The starting design was a 74-residue minibinder that laid its first and third helices against a YetF C-terminal domain-containing protein from Lactobacillaceae. All structures and binding verdicts here were computed, not measured.

Target: MKNTFKSILKNRKQRRSFPLISDGQINQDVLELIHKDESWLTQEVKQAGYNNVSDIFLGEYISGQLRLTGYSNHQKGSK

Starting binder: SPDSPPVKFVLKELDIIGSKIDDNPHNKEIVREQAENFKELKETIEKLPGITDDDREFYLILTQLLINIAEKLL

Folding the sequences together gives this model.
């Protein structure tokens, strides 16, 4: 049996965050829930030193802040 | 912050509603009923005394995400 809601509740409570980017993909539902658009997200990703959203393994929204984790071979790769 | 009594109440309600859907994911009547229960819980959270603004925002976003997921099962 797939425990979708149980898993979401456990993961969200543990991290206190929402995945805005997962595996290089934008979670459009979360973006809409926080009243932001792709333009804002792309700008935040570039300001953090990445080339684009596809370089991000995990982008977390936490109380108005964005925390980005890139794939290990893409971190600080663009000088 | 540690789970306050209002937060424990919200977590318990989310778990109860979510478990009913997880146990009956193809039963449209159950899913529809539980989606309505999520919506009622969201309204309760909006007015809930005794929680921080950060907790209120977090649980409002989480509850709406769960509503959206439940409605996709319909």
């Amino acid at each position: 049996m797939k425990n979708t809601f149980k898993s979401i509740l456990k993961n969200r409570k543990q991290r206190r965050s929402f995945p805005l980017i997962s595996d290089g993909q934008i979670n459009q539902d979360v973006l809409e829930l926080i009243h932001k658009d792709e333009s804002w997200l792309t700008q935040e990703v570039k300001q953090a030193g990445y080339n684009n959203v596809s370089d991000i393994f995990l982008g977390e929204y936490i109380s108005g802040q964005l925390r980005l984790t890139g794939y290990s071979n893409h971190q600080k790769g663009s000088k | 912050s540690p789970d306050s009594p209002p937060v424990k109440f919200v977590l318990k309600e989310l778990d109860i509603i979510g478990s009913k859907i997880d146990d009956n994911p193809h039963n449209k009547e159950i899913v529809r009923e539980q989606a309505e229960n999520f919506k009622e819980l969201k309204e309760t959270i909006e007015k809930l005394p005794g929680i921080t603004d950060d907790d209120r925002e977090f649980y409002l976003i989480l509850t709406q995400l769960l509503i959206n997921i439940a409605e996709k099962l319909l």

Binder I21, F38, L66, I69 and A70 surrounded target F5, while binder D22 hydrogen-bonded to the nearby backbone. Further along, helix 3 covered target R12, F18 and L33, with salt bridges from binder D55 and K72 to target R16 and D29, respectively. This was the first running best, and changes were carried forward only where stated.

## Mutant 1: F58Y

Binder F58 rested against target R12, R16 and F18. Introducing F58Y severely compromised predicted affinity. No reliable pose emerged, perhaps because the added hydroxyl was costly to bury there.

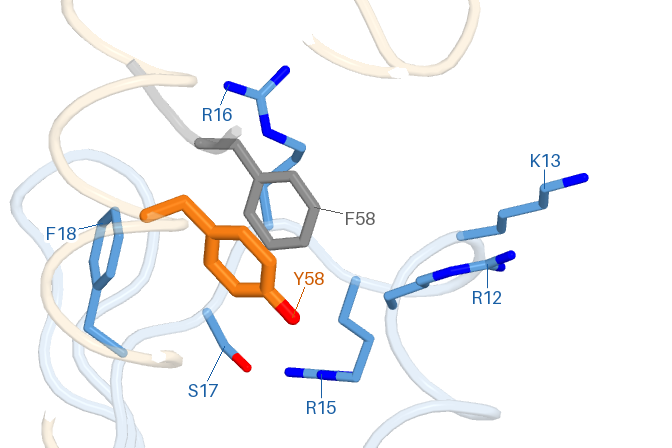
F58Y near target R12, R16 and F18, with the old side chain gray, the new one orange and target residues blue. Dashes in these pictures mark polar contacts in a single prediction; the text goes by what most predictions agree on, which may be fewer bonds.

## Mutant 2: I69T

Binder I69 leaned on target F5. With I69T applied, binding was expected to strengthen, making this the running best. Threonine kept F5 and also touched target I8, so a smaller branched side chain may have let the helices settle closer.

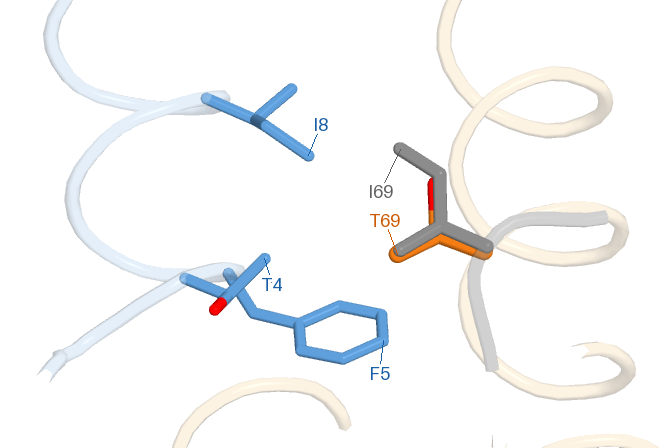
I69T beside target F5 and I8.

## Mutant 3: G18Y and T69V

Binder G18 grazed target F5, and T69 contacted target F5 and I8. The pair came out as strongly affinity-reducing in the prediction, with no dependable pose. Replacing glycine with a large ring could have crowded F5, but neither change was tested alone.

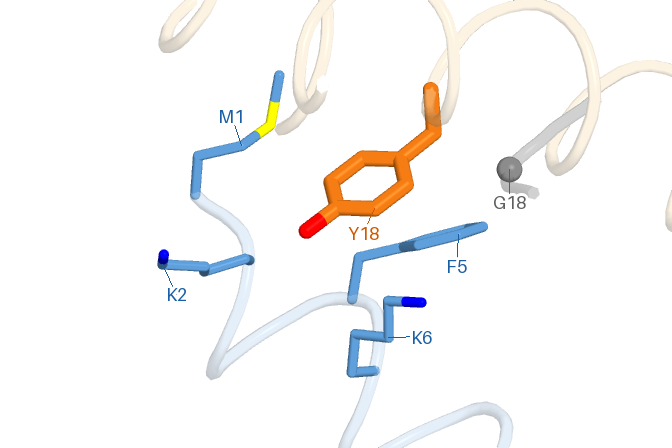
G18Y near target K2, F5 and K6.

## Mutant 4: Q64A and L73D

Binder Q64 lay against target L33, and L73 brushed target F5. The computed verdict was neutral. Alanine still reached L33, suggesting that the glutamine amide was dispensable, while D73 found no lasting partner.

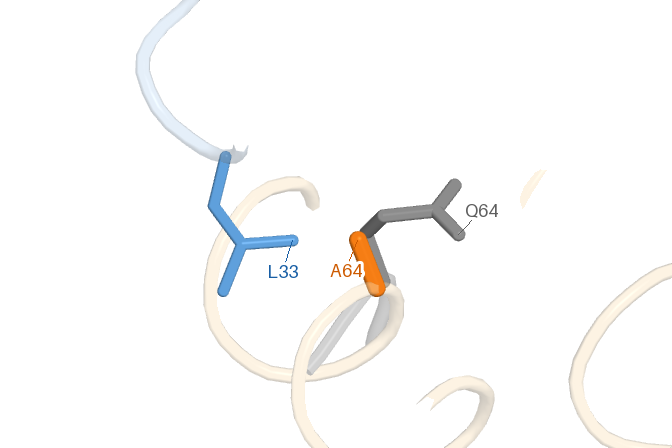
Q64A beside target L33.

## Mutant 5: E57Y and A70S

Binder E57 touched and hydrogen-bonded to target Y61, and A70 sat against target F5. Together, the changes left predicted affinity far lower, and the pose became uncertain. Either losing the carboxylate or putting a hydroxyl beside F5 could have been responsible.

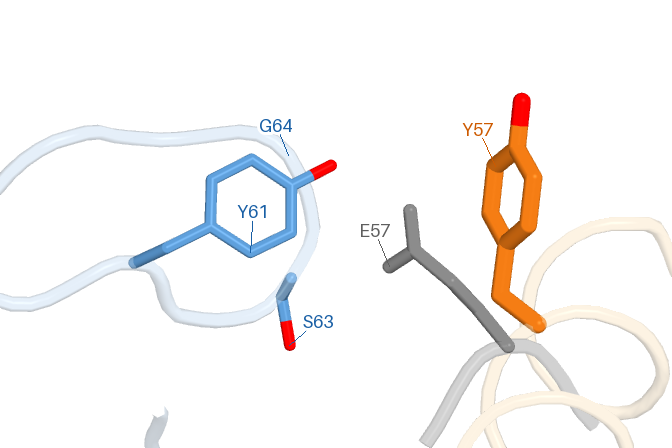
E57Y laid onto the earlier design's pose, near target Y61 and S63.

## Mutant 6: L11Q

Binder L11 had no consistent target contact in the running best. With L11Q, binding was predicted to tighten, and this became the running best. Glutamine only skimmed target K13, while binder L62 gained contact with target F18. A polar residue may have suited this charged edge better.

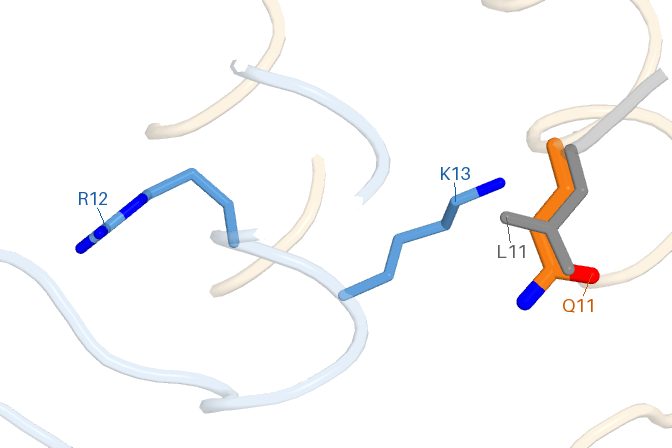
L11Q near target R12 and K13.

## Mutant 7: D15E

Binder D15 lightly touched target L9 and K13. D15E was rated affinity-neutral by the modelling. Glutamate just grazed L9, so the extra length apparently bought nothing.

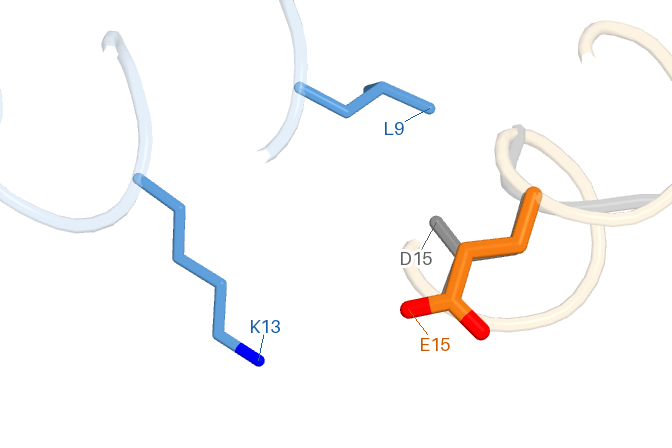
D15E near target L9 and K13.

## Mutant 8: D22L

Binder D22 contacted target N3 and F5 and hydrogen-bonded to the backbone of target T4, F5 and K6. The predicted verdict on D22L was a large loss. Leucine lay against target K2, F5 and K6, with a backbone hydrogen bond to K2, while binder L14 and L62 lost target L9. Aspartate had probably capped the start of the target helix, and in this background the new packing did not compensate.

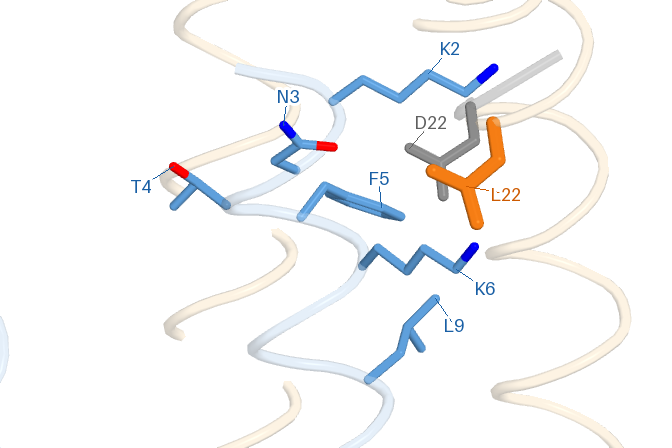
D22L among target K2, N3, T4, F5 and K6.

## Mutant 9: L66M

Binder L66 nestled against target F5, I8 and L9. L66M conserved predicted affinity. Methionine reached the same residues, suggesting that this greasy patch accepted either hydrophobic shape.

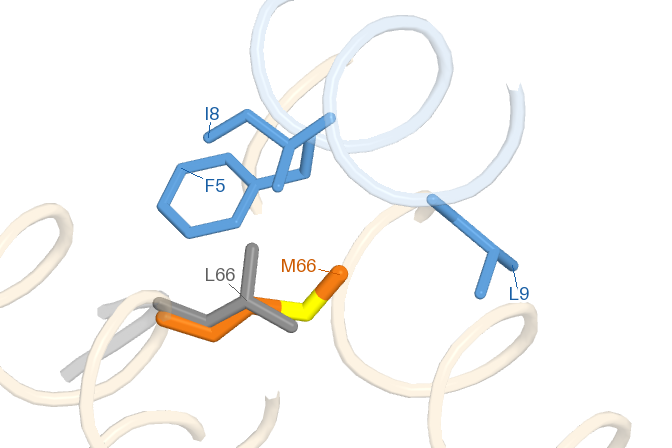
L66M against target F5, I8 and L9.

## Mutant 10: D22E

Binder D22 still held the backbone of target T4, F5 and K6. With D22E, binding was expected to weaken sharply. Glutamate bonded to the backbone of target N3, T4 and F5 instead. The charge was unchanged, so the longer reach probably spoiled the capping geometry.

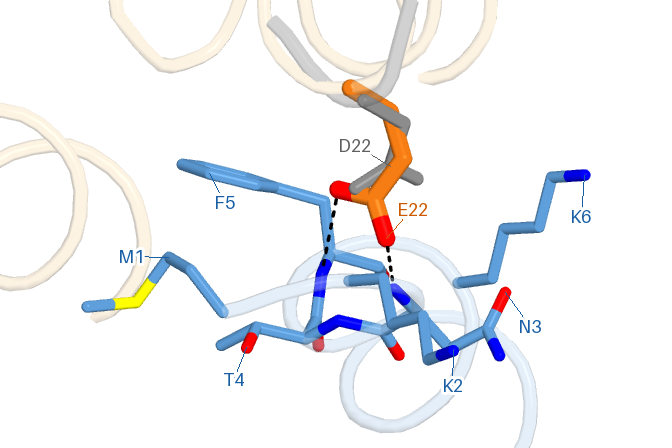
D22E near target N3, T4, F5 and K6.

## Mutant 11: K28P

Binder K28, in helix 2, had no regular target partner. K28P was classed as neutral for predicted affinity. Proline made no steady contact either, and any helix strain seemed not to reach the interface.

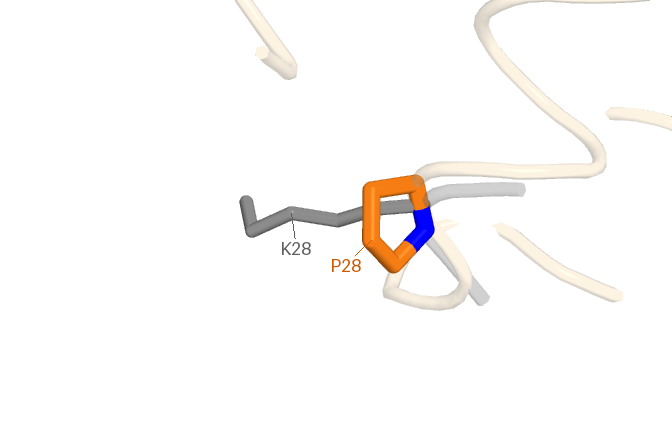
K28P, with no target residue close enough to draw.

## Mutant 12: K72A

Binder K72 by now only brushed target D29. The computed result for K72A was a draw. Alanine gave up that contact, which had presumably contributed little.

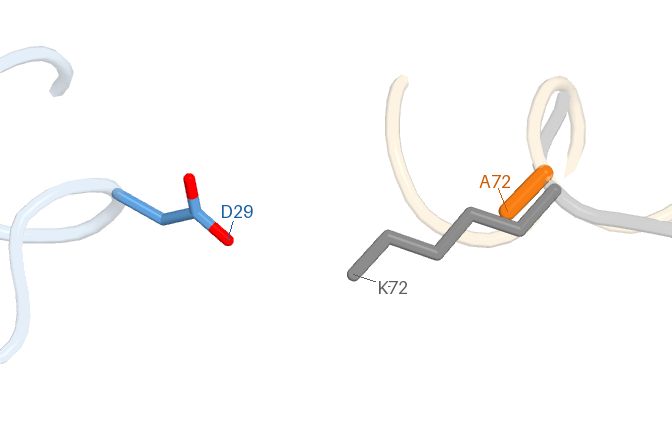
K72A near target D29.

## Mutant 13: Q64L

Binder Q64 rested on target L33. Introducing Q64L lowered predicted affinity. Leucine touched target D29 and L33, but binder L65 lost L33. Since alanine had been tolerated in mutant 4, branched bulk may have displaced a useful neighbor.

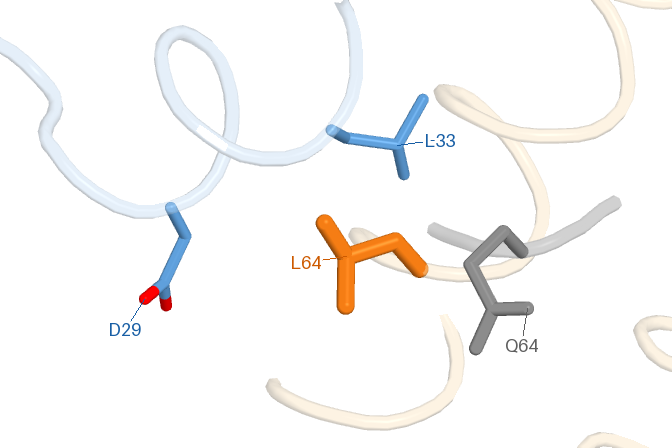
Q64L beside target D29 and L33.

## Mutant 14: D15E and D55Q

Binder D15 skimmed target L9 and K13, and D55 formed a salt bridge with target R16. With both changes, binding was predicted to weaken. E15 grazed L9, and Q55 had no stable partner. D15E alone had been neutral, so the lost salt bridge was the likelier cause in this pose.

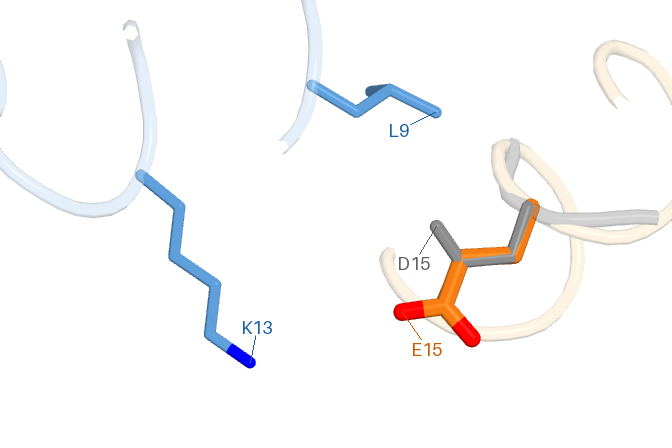
D15E near target L9 and K13.

## Mutant 15: I21T

Binder I21 pressed on target F5. I21T was modelled as strongly affinity-reducing, and no trustworthy pose remained. Threonine probably offered too little nonpolar surface on this side of the ring.

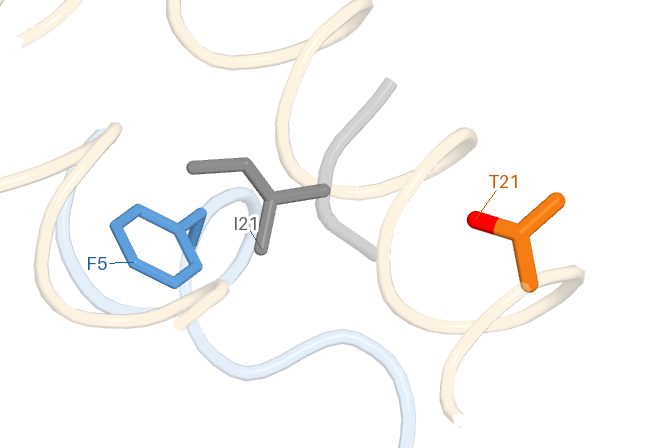
I21T laid onto the earlier design's pose, beside target F5.

## Mutant 16: L73D

Binder L73 made glancing contact with target F5. The predicted verdict on L73D alone was neutral. Aspartate held no steady contact, and binder D22 lost its hydrogen bond to target T4, as in mutant 4, apparently at little cost.

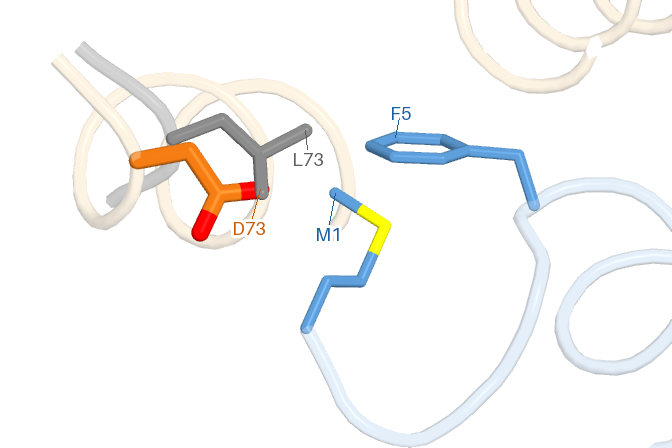
L73D near target M1 and F5.

## Mutant 17: D22L and D55Q

Binder D22 bonded to the start of the target's first helix, and D55 paired with target R16. Introduced together, the changes improved predicted affinity and gave a new running best.

The pose shifted. L22 again met target K2, F5 and K6, and Q55 brushed target R15. Binder Q11 hydrogen-bonded to the backbone of target R12, and binder L14 and D15 settled against that arginine. Binder F58 left target R12 and R16, and L14 left target L9. Each change had appeared in a losing mutant, so releasing both polar anchors at once may have allowed a fit that either anchor opposed.

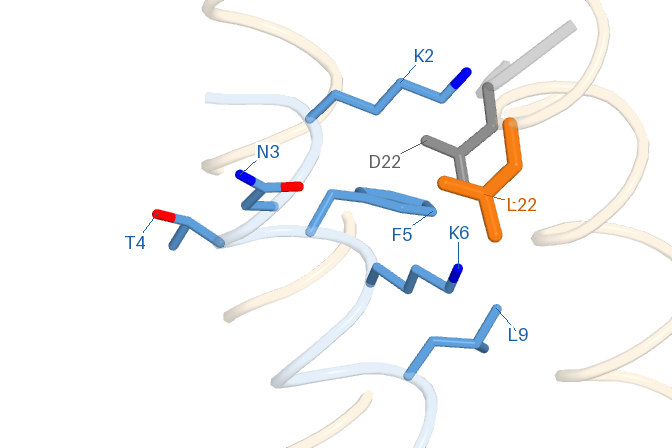
D22L near target K2, F5 and K6.

## Mutant 18: E40I

Binder E40, in helix 2, had no persistent target contact. With E40I, binding was expected to stay about the same. Isoleucine found no partner either, presumably being too far from the interface.

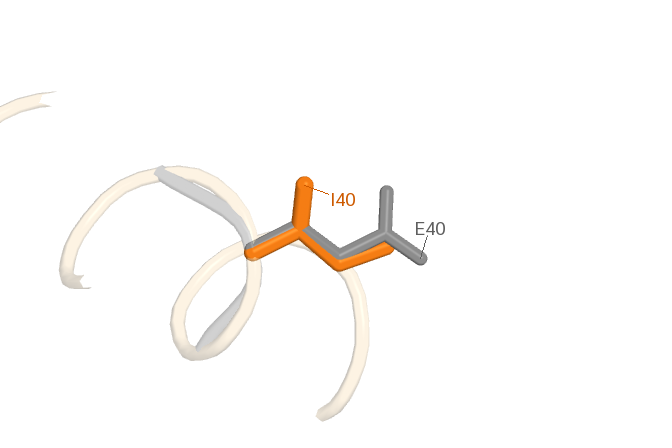
E40I, with no target residue within drawing range.

## Mutant 19: K8Q and A35V

Neither binder K8 nor A35 steadily touched the target. The pair was judged strongly affinity-reducing in the prediction. The new residues also stayed clear, yet binder Q11 and D15 lost their contacts with target R12, and F58 returned to target R12 and R16. An indirect effect on helix packing was possible, but direct contacts did not explain the loss.

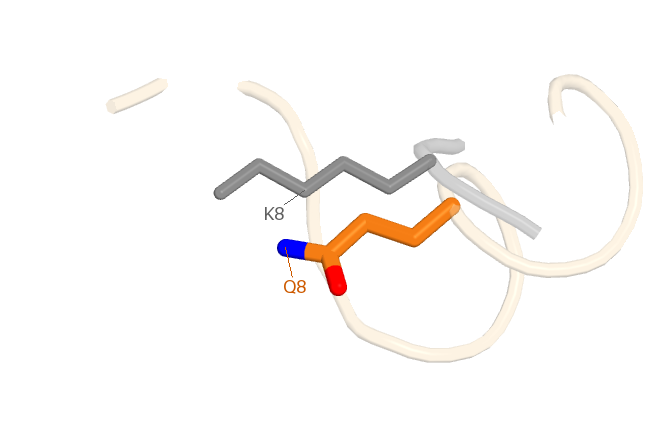
K8Q, with no target residue near enough to show.

## What the predictions favor

The overall best was mutant 17, carrying L11Q, D22L, D55Q and I69T. Its modelled interface was confident, and its predicted binding was far better than the start's.

Final binder: SPDSPPVKFVQKELDIIGSKILDNPHNKEIVREQAENFKELKETIEKLPGITDDQREFYLILTQLLINTAEKLL

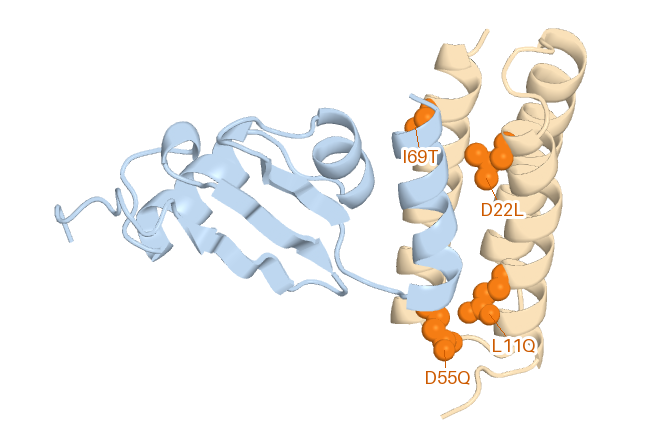
The final complex, with the target pale blue, the binder pale orange and side chains that differ from the start as orange spheres.

The predictions favored a close hydrophobic wrap around target F5, I8 and L9: isoleucine at binder 21, phenylalanine at 38, leucine or methionine at 66, and the smaller threonine at 69. Binder F58, I61, L62 and L65 formed a second nonpolar patch over target F18. Polar partners lined the edges, with binder Q11, D15 and Y59 at target R12, binder E57 at target Y61, and binder N68 at target D29.

Positions 22 and 55 were best treated as a pair: two aspartates served the original pose, while leucine with glutamine did better in the shifted one. The predictions argued against changing only one of them, and against tyrosine at 58, threonine at 21 or leucine at 64. They also discouraged the combinations G18Y with T69V, E57Y with A70S, and K8Q with A35V, the last despite neither site steadily touching the target.